Q: The target is a cupin type-2 domain-containing protein from Pseudomonadota: MKTAQFEAIRLVLPANTEIPAHQVPGNITLHCLEGEVELDIAPTRIRLKADQWTYLDGGASHGVRAIVDTALLLTIFLDGRGASNSNL

The starting binder is a nanobody, numbered sequentially along its chain: QVQLQESGGGLVQPGGSLRLSCAASGSISNVDLIGWYRQAPGKQRELVAAILGSGYIIYADSVKGRFTISRDNAKNTVYLQMNSLKPEDTAVYYCTAQYESDPKVYWGQGTQVTVSS

Modelled complex:
């Protein structure tokens, strides 16, 4: 699902797959739907199991590592920048 | 079933450039995510760059500023322009796609990138 205000994506990660340290400009939530991931939000590491979720402030560098086959619901909160100029 | 075919890999000197292409057998206009992972020997497969369904682009911090992901929906093709290549970029690069309402992750066969003097 995507609008000018937010995007929600079911993100699938096979076991032992990593999204290394990266940044997203908006605030996000990560909700583990199935499986289990380790989040690295230096210096903190947290584990999300099925039905758990967390919130990250925009601009925070983080990494995600799937411990087993995992499905996450990623929600990105946009500050209106997803609304493009229709004339450009 | 979607098939993904990578091309453009090869041997390149440090500081050099390569452009990877991934041709999809179907439309890529409706993906939740399309992009590139890589795997070096003895390491986990890791995301390099991806385009989300909204058009948001994610880069691993280690490649940001050096790699550029783009796509051409009319050609069902996604690209990875890799500049300022380092030996640490040596890996098999895999194209991947995830489609709305499909739990399957689609992968290409991979293309080798080797950065060596």
């Amino acid at each position: 699902m995507k609008t000018a205000q937010f995007e929600a994506i079911r993100l699938v990660l096979p076991a032992n797959t990593e999204i290394p340290a990266h940044q997203v400009p908006g605030n996000i939530t990560l909700h583990c739907l199935e499986g289990e991931v380790e989040l690295d939000i230096a210096p903190t590491r947290i584990r999300l199991k099925a039905d758990q979720w967390t919130y990250l402030d925009g601009g925070a560098s983080h990494g995600v590592r799937a411990i087993v086959d995992t499905a996450l619901l990623l929600t990105i909160f946009l500050d209106g920048r997803g609304a493009s100029n229709s004339n450009l | 079933q979607v098939q993904l075919q990578e091309s453009g890999g090869g041997l390149v000197q440090p500081g050099g450039s390569l452009r990877l292409s991934c041709a999809a057998s179907g439309s890529i206009s409706n993906v939740d995510l399309i992009g590139w992972y890589r795997q070096a020997p003895g390491k986990q497969r890791e995301l390099v760059a991806a385009i989300l369904g909204s058009g948001y682009i994610i880069y691993a911090d280690s490649v940001k500023g050096r790699f550029t992901i783009s796509r051409d929906n009319a050609k069902n093709t996604v690209y990875l322009q890799m500049n300022s290549l380092k030996p640490e970029d040596t890996a098999v690069y895999y194209c991947t796609a995830q489609y709305e309402s499909d739990p399957k992750v689609y992968w290409g066969q991979g293309t080798q990138v080797t950065v060596s003097s």

Where do they meet?

A: The binder's CDR loops cover a target strand carrying E7, I9, R10 and V12. Its framework lies along target residues 16 to 21, forming backbone hydrogen bonds with E18 and A21. All structures and binding effects here are predictions, not measurements. Each variant is built on the best design so far, the template.

Q: What does D102->E do in CDR3?

A: Computed binding stays about level, so the template is unchanged. The backbone of D102 hydrogen-bonds to target R10, whereas glutamate makes no lasting contact. That bond seems to count for little.

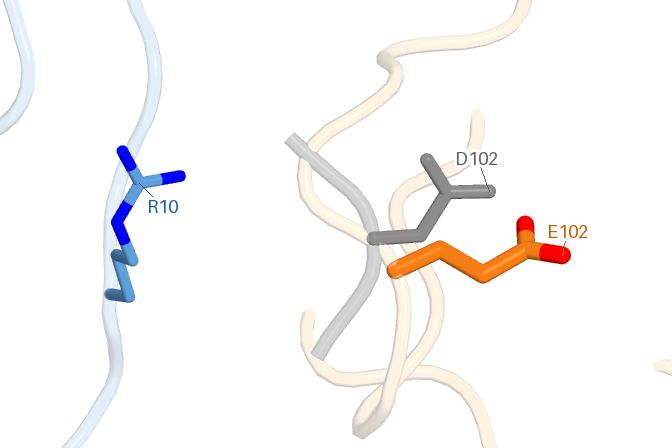
D102->E near target R10, with the old side chain gray, the new one orange and target residues blue. Only one of the repeated predictions is pictured each time, with dashes for its possible hydrogen bonds; some don't hold up in repeat predictions, and the text doesn't count them.

Q: And S54->K, in CDR2?

A: Computed binding goes up, and this becomes the template. Lysine loses serine's side-chain hydrogen bond to target E7, keeps the backbone one and rests against target K2. Binder L33 also gains contact with target L11, while binder L52 eases off target I9. A positive charge near the acidic E7 may help, though no salt bridge appears.

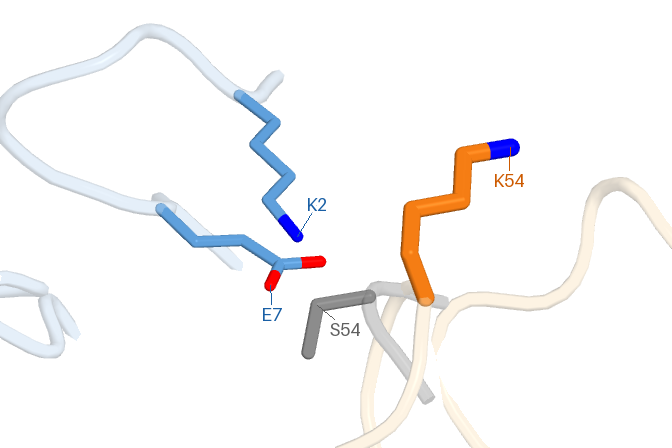
S54->K with target K2 and E7.

Q: What about L33->S together with G53->R?

A: There is no real shift in computed binding, and neither change is kept. In CDR2, arginine forms a salt bridge with target E7 and a hydrogen bond to the backbone of target A8. But serine in CDR1 hardly reaches target L11, and binder K54 loses its bond to E7. Gains and losses may cancel.

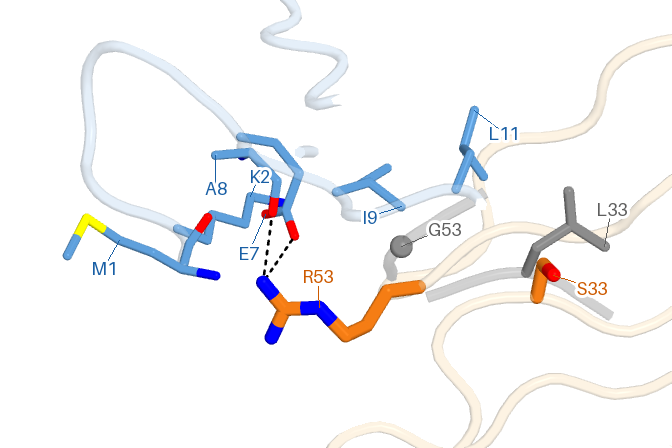
G53->R and L33->S with target E7, A8, I9 and L11.

Q: How does Q98->I fare in CDR3?

A: It lowers computed binding. Glutamine both lies against target V12 and hydrogen-bonds to its backbone. Isoleucine keeps the packing but has no polar group for the bond, which probably explains the loss.

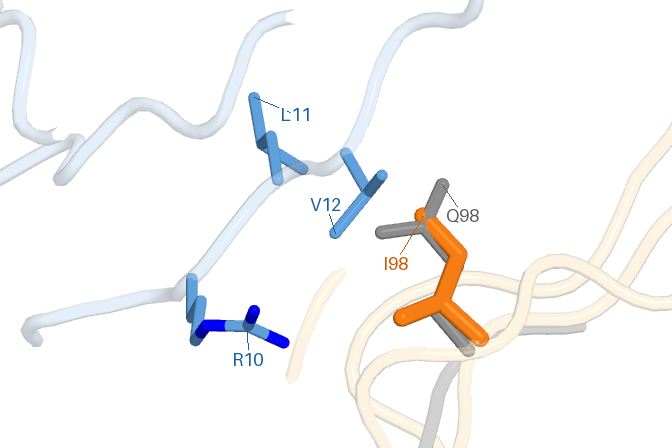
Q98->I beside target R10, L11 and V12.

Q: And Q98->W?

A: Computed binding falls sharply. This variant cannot be placed reliably on the target, so its contacts are unknown. The bulky ring may not fit where glutamine meets the strand.

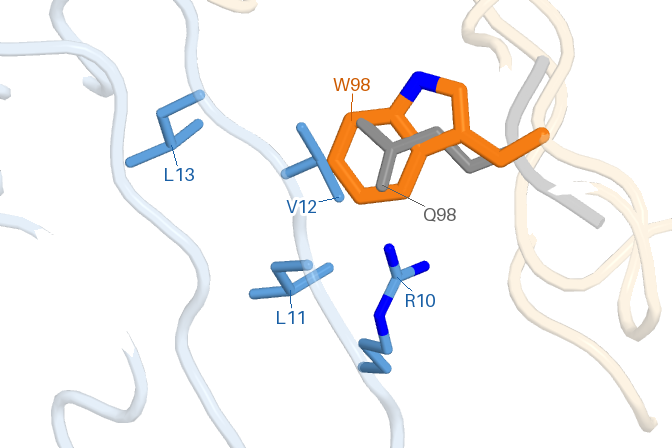
Q98->W with target residues R10 to L13.

Q: What happens with D32->N in CDR1?

A: Computed binding rises, and N32 joins K54 in the template. The residue still sits against target I9 and adds a hydrogen bond to the backbone of target R10. Asparagine is about the size of aspartate but can donate a hydrogen bond, which likely suits this strand.

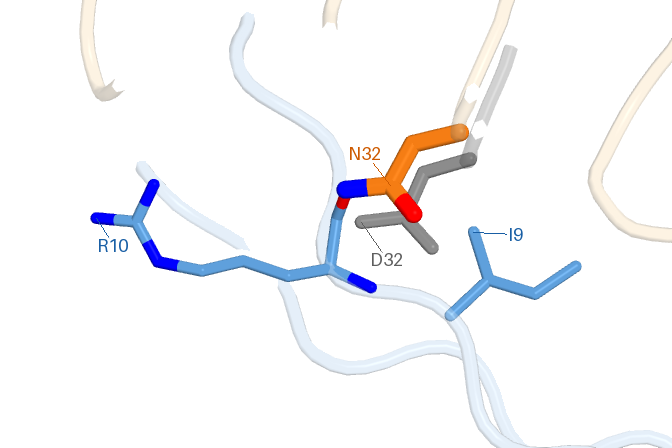
D32->N beside target I9 and R10.

Q: What about L33->R with I58->E?

A: Computed binding goes far down, and no dependable binding arrangement emerges. In the template, L33 touches target L11, and I58 in CDR2 touches target H22. Putting charges into these packed spots is plausibly costly, but the two effects cannot be separated.

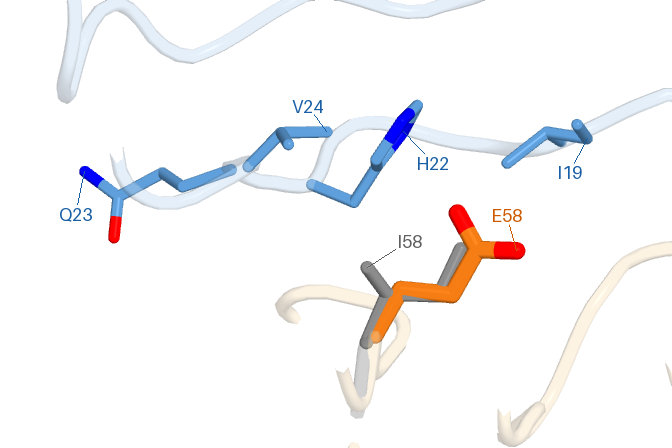
I58->E, with the variant laid onto the earlier design's pose, near target I19, H22, Q23 and V24.

Q: What does L52->F do in CDR2?

A: Down goes computed binding. Leucine only grazes target I9, L11 and L74, while phenylalanine presses on I9, L74 and I76. Added hydrophobic contact looks favorable, so the contacts do not explain the decline.

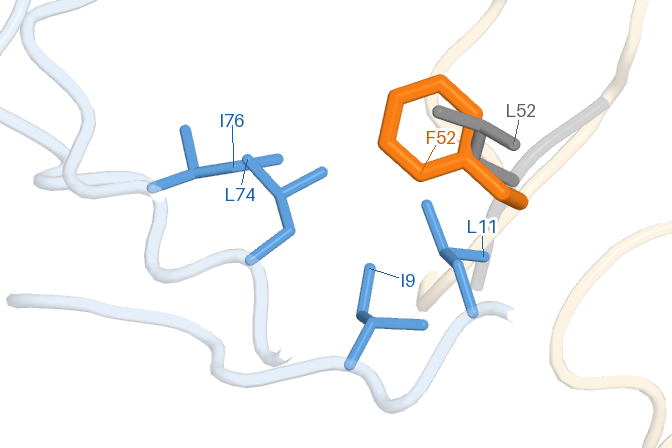
L52->F among target I9, L11, L74 and I76.

Q: And Q98->V?

A: Computed binding drops. Like isoleucine, valine touches target V12 without bonding to its backbone. A new contact between binder V105 and target P14 apparently does not compensate.

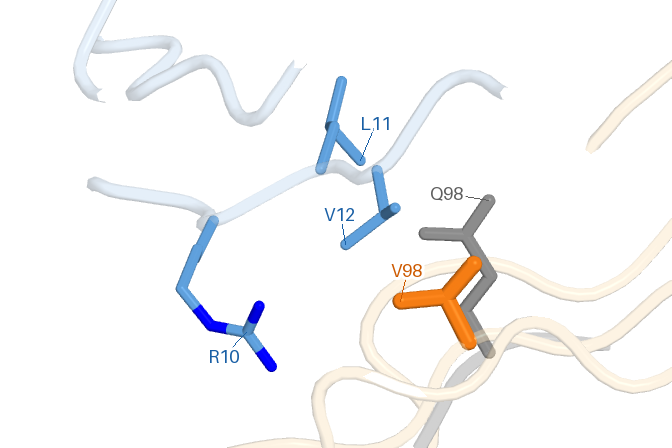
Q98->V beside target R10, L11 and V12.

Q: How about I58->S?

A: It brings a large fall in computed binding. Serine still touches target H22 and adds a hydrogen bond to the backbone of target P20. However, binder R45 loses its backbone pairing with target E18, and binder E46 also leaves that residue. The local gain may come at the expense of the framework's alignment.

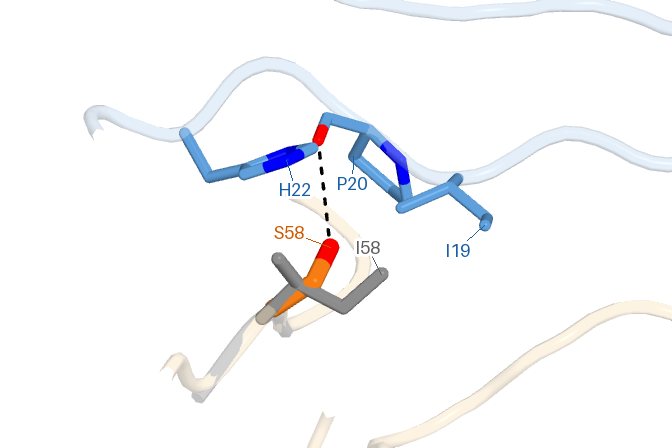
I58->S, with the old binder laid onto the new pose, near target I19, P20 and H22.

Q: What does G53->N do?

A: Computed binding goes down. Glycine scarcely meets the target, whereas asparagine leans on target I9. Meanwhile, binder K54 and K64 lose their hydrogen bonds to target E7 and Q23, respectively. Since the K54 bond also vanishes in the variant with R53, a side chain here may displace the loop.

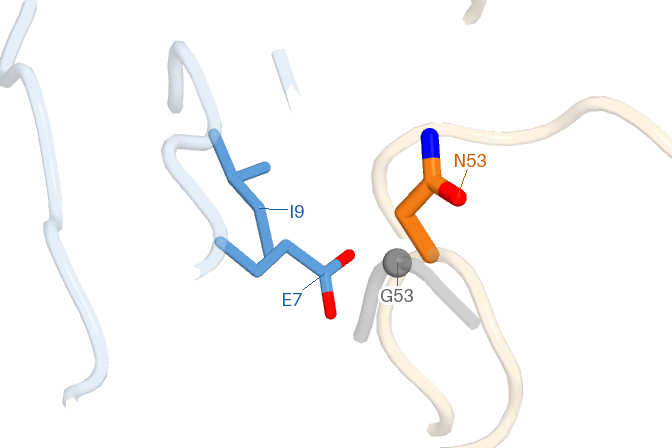
G53->N with target E7 and I9.

Q: What about Y56->L with D102->P?

A: The pair raises computed binding, and both enter the template. In CDR2, tyrosine lies against target E7, I76 and L78, while leucine settles against P25 and I76, a nonpolar surface that may suit it. Position 102 has no persistent contact before or after, though proline could stiffen CDR3. The gain comes despite lost contacts with target H22 and Q23, and neither change can be credited alone.

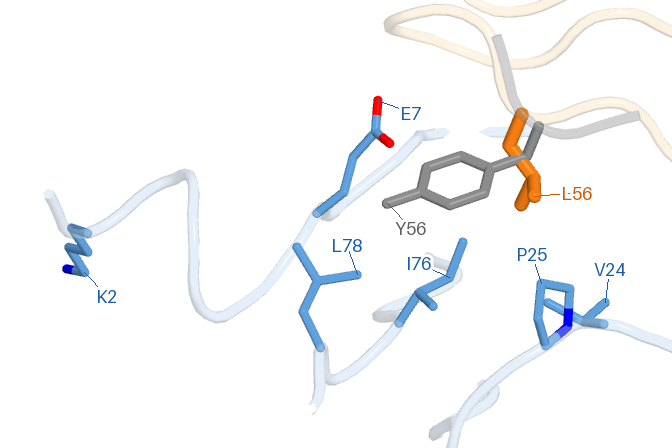
Y56->L with target E7, P25, I76 and L78.

Q: What if N32->D and K54->S restore two starting residues?

A: Computed binding drops steeply. Serine regains its side-chain bond to target E7, but aspartate loses the bond to the backbone of target R10. Packing on target L11 and V12 by binder L33 and Q98 also goes. This agrees with the earlier separate gains from N32 and K54.

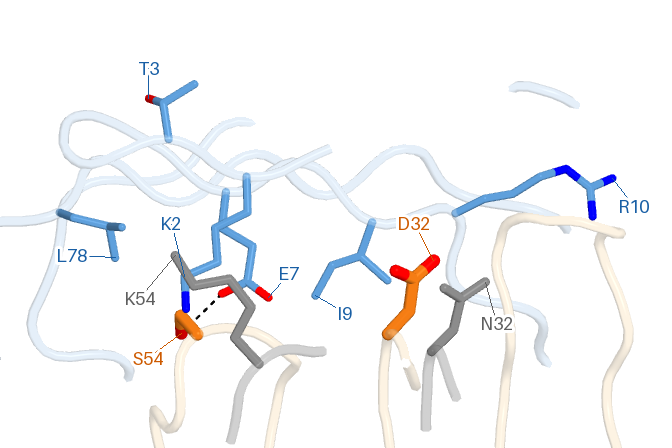
K54->S and N32->D with target K2, E7, I9 and R10.

Q: And L52->Y with E100->D?

A: Computed binding is much lower. Tyrosine turns light touches on target I9, L11 and L74 into packing, but binder N32 stops packing against I9, as does binder K54 against target E7. In CDR3, either acid at 100 only brushes target R10. The ring may crowd its neighbors, though this pair does not isolate it.

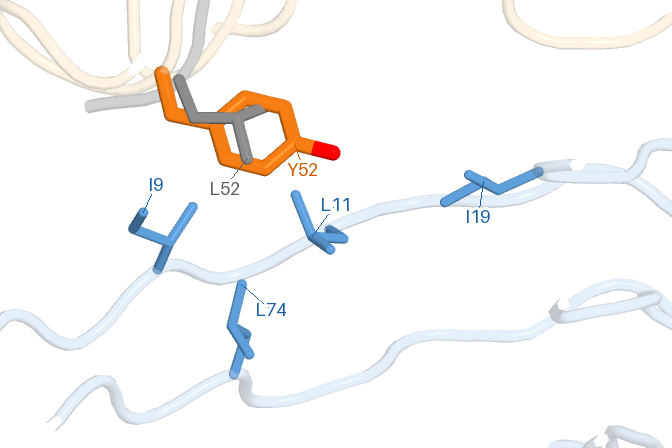
L52->Y among target I9, L11, I19 and L74.

Q: How does N32->E fare?

A: Computed binding declines. Glutamate keeps both the packing on target I9 and a hydrogen bond to the backbone of target R10, so the contacts offer no explanation. Both acids do worse than asparagine here, suggesting that negative charge is unwelcome.

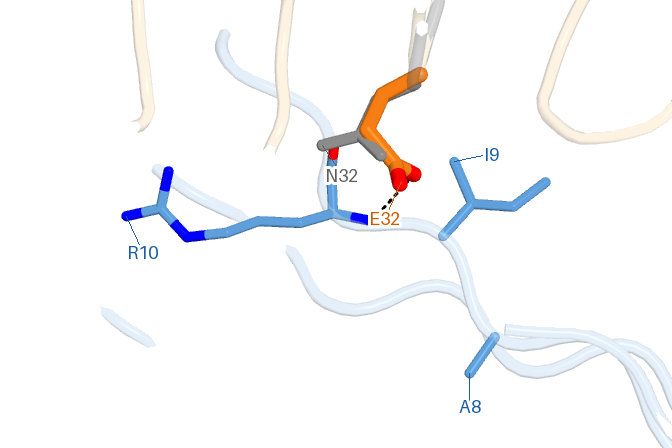
N32->E beside target A8, I9 and R10.

Q: What about Y59->F in CDR2?

A: Computed binding holds roughly steady, and the template keeps tyrosine. Either ring merely skims target A21 and H22, so the hydroxyl seems to matter little.

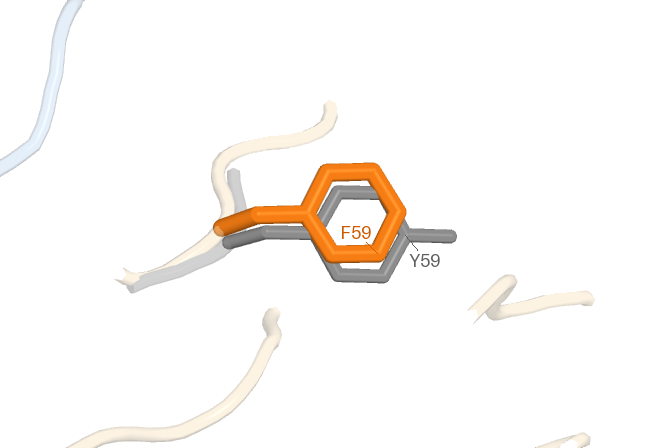
Y59->F, with no target residue close enough to be drawn.

Q: And K54->Q with E100->F?

A: Together they send computed binding far down. Glutamine retains the backbone bond and packing with target E7, while phenylalanine loses only a faint touch on target R10. These contacts hardly account for the drop. Removing charges near oppositely charged target residues could matter at either position.

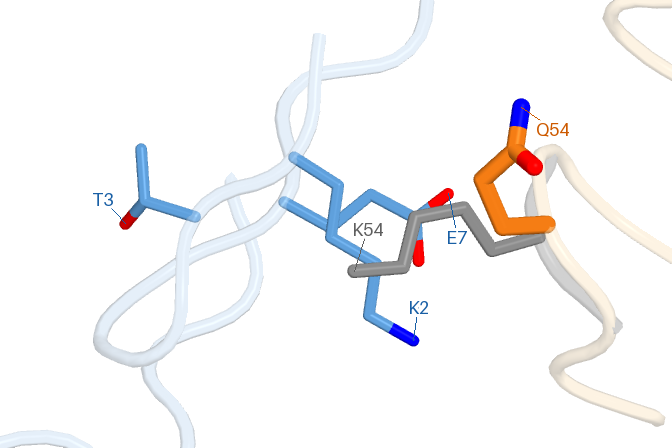
K54->Q with target K2, T3 and E7.

Q: What does L52->H do?

A: Computed binding falls a long way. Histidine sits more firmly on target I9 than leucine does, but binder L33 loses its hold on target L11. Every variant with a ring at 52 does worse, so this hydrophobic patch may prefer leucine's shape.

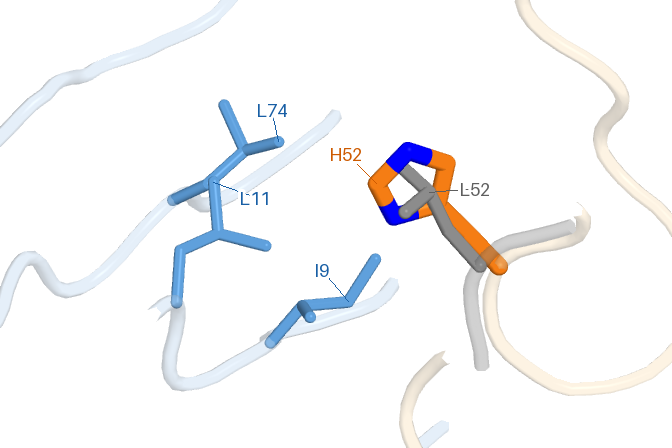
L52->H among target I9, L11 and L74.

Q: Which design is best overall?

A: It carries D32->N, S54->K, Y56->L and D102->P. Its computed binding is far above that of the starting binder, and its interface is predicted with confidence.

Its sequence is: QVQLQESGGGLVQPGGSLRLSCAASGSISNVNLIGWYRQAPGKQRELVAAILGKGLIIYADSVKGRFTISRDNAKNTVYLQMNSLKPEDTAVYYCTAQYESPPKVYWGQGTQVTVSS

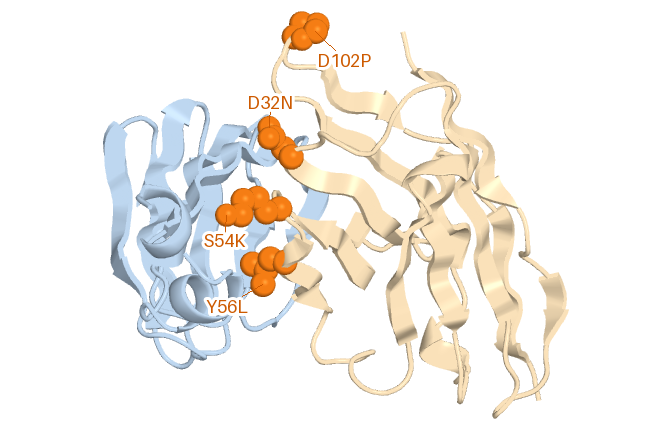
The final complex, with the target pale blue, the binder pale orange and side chains that differ from the start as orange spheres.

Q: What does this target want from a binder?

A: The predictions favor neutral amides at binder 32 and 98, hydrogen-bonding to the target backbone at R10 and V12. They favor lysine at binder 54 near target E7, with glycine sufficient at 53. Medium aliphatic side chains suit binder 33, 52 and 58, as does leucine at 56, assessed only alongside proline at 102. The framework's backbone bonds, from R45 and L47 to target E18 and from D61 to target A21, appear worth preserving.

The predictions disfavor acids at binder 32, rings at 52, hydrophobic replacements at 98, serine at 58, and charges at 33 and 58 together. Extra contact is no guarantee of better computed binding, especially when an existing backbone hydrogen bond is lost.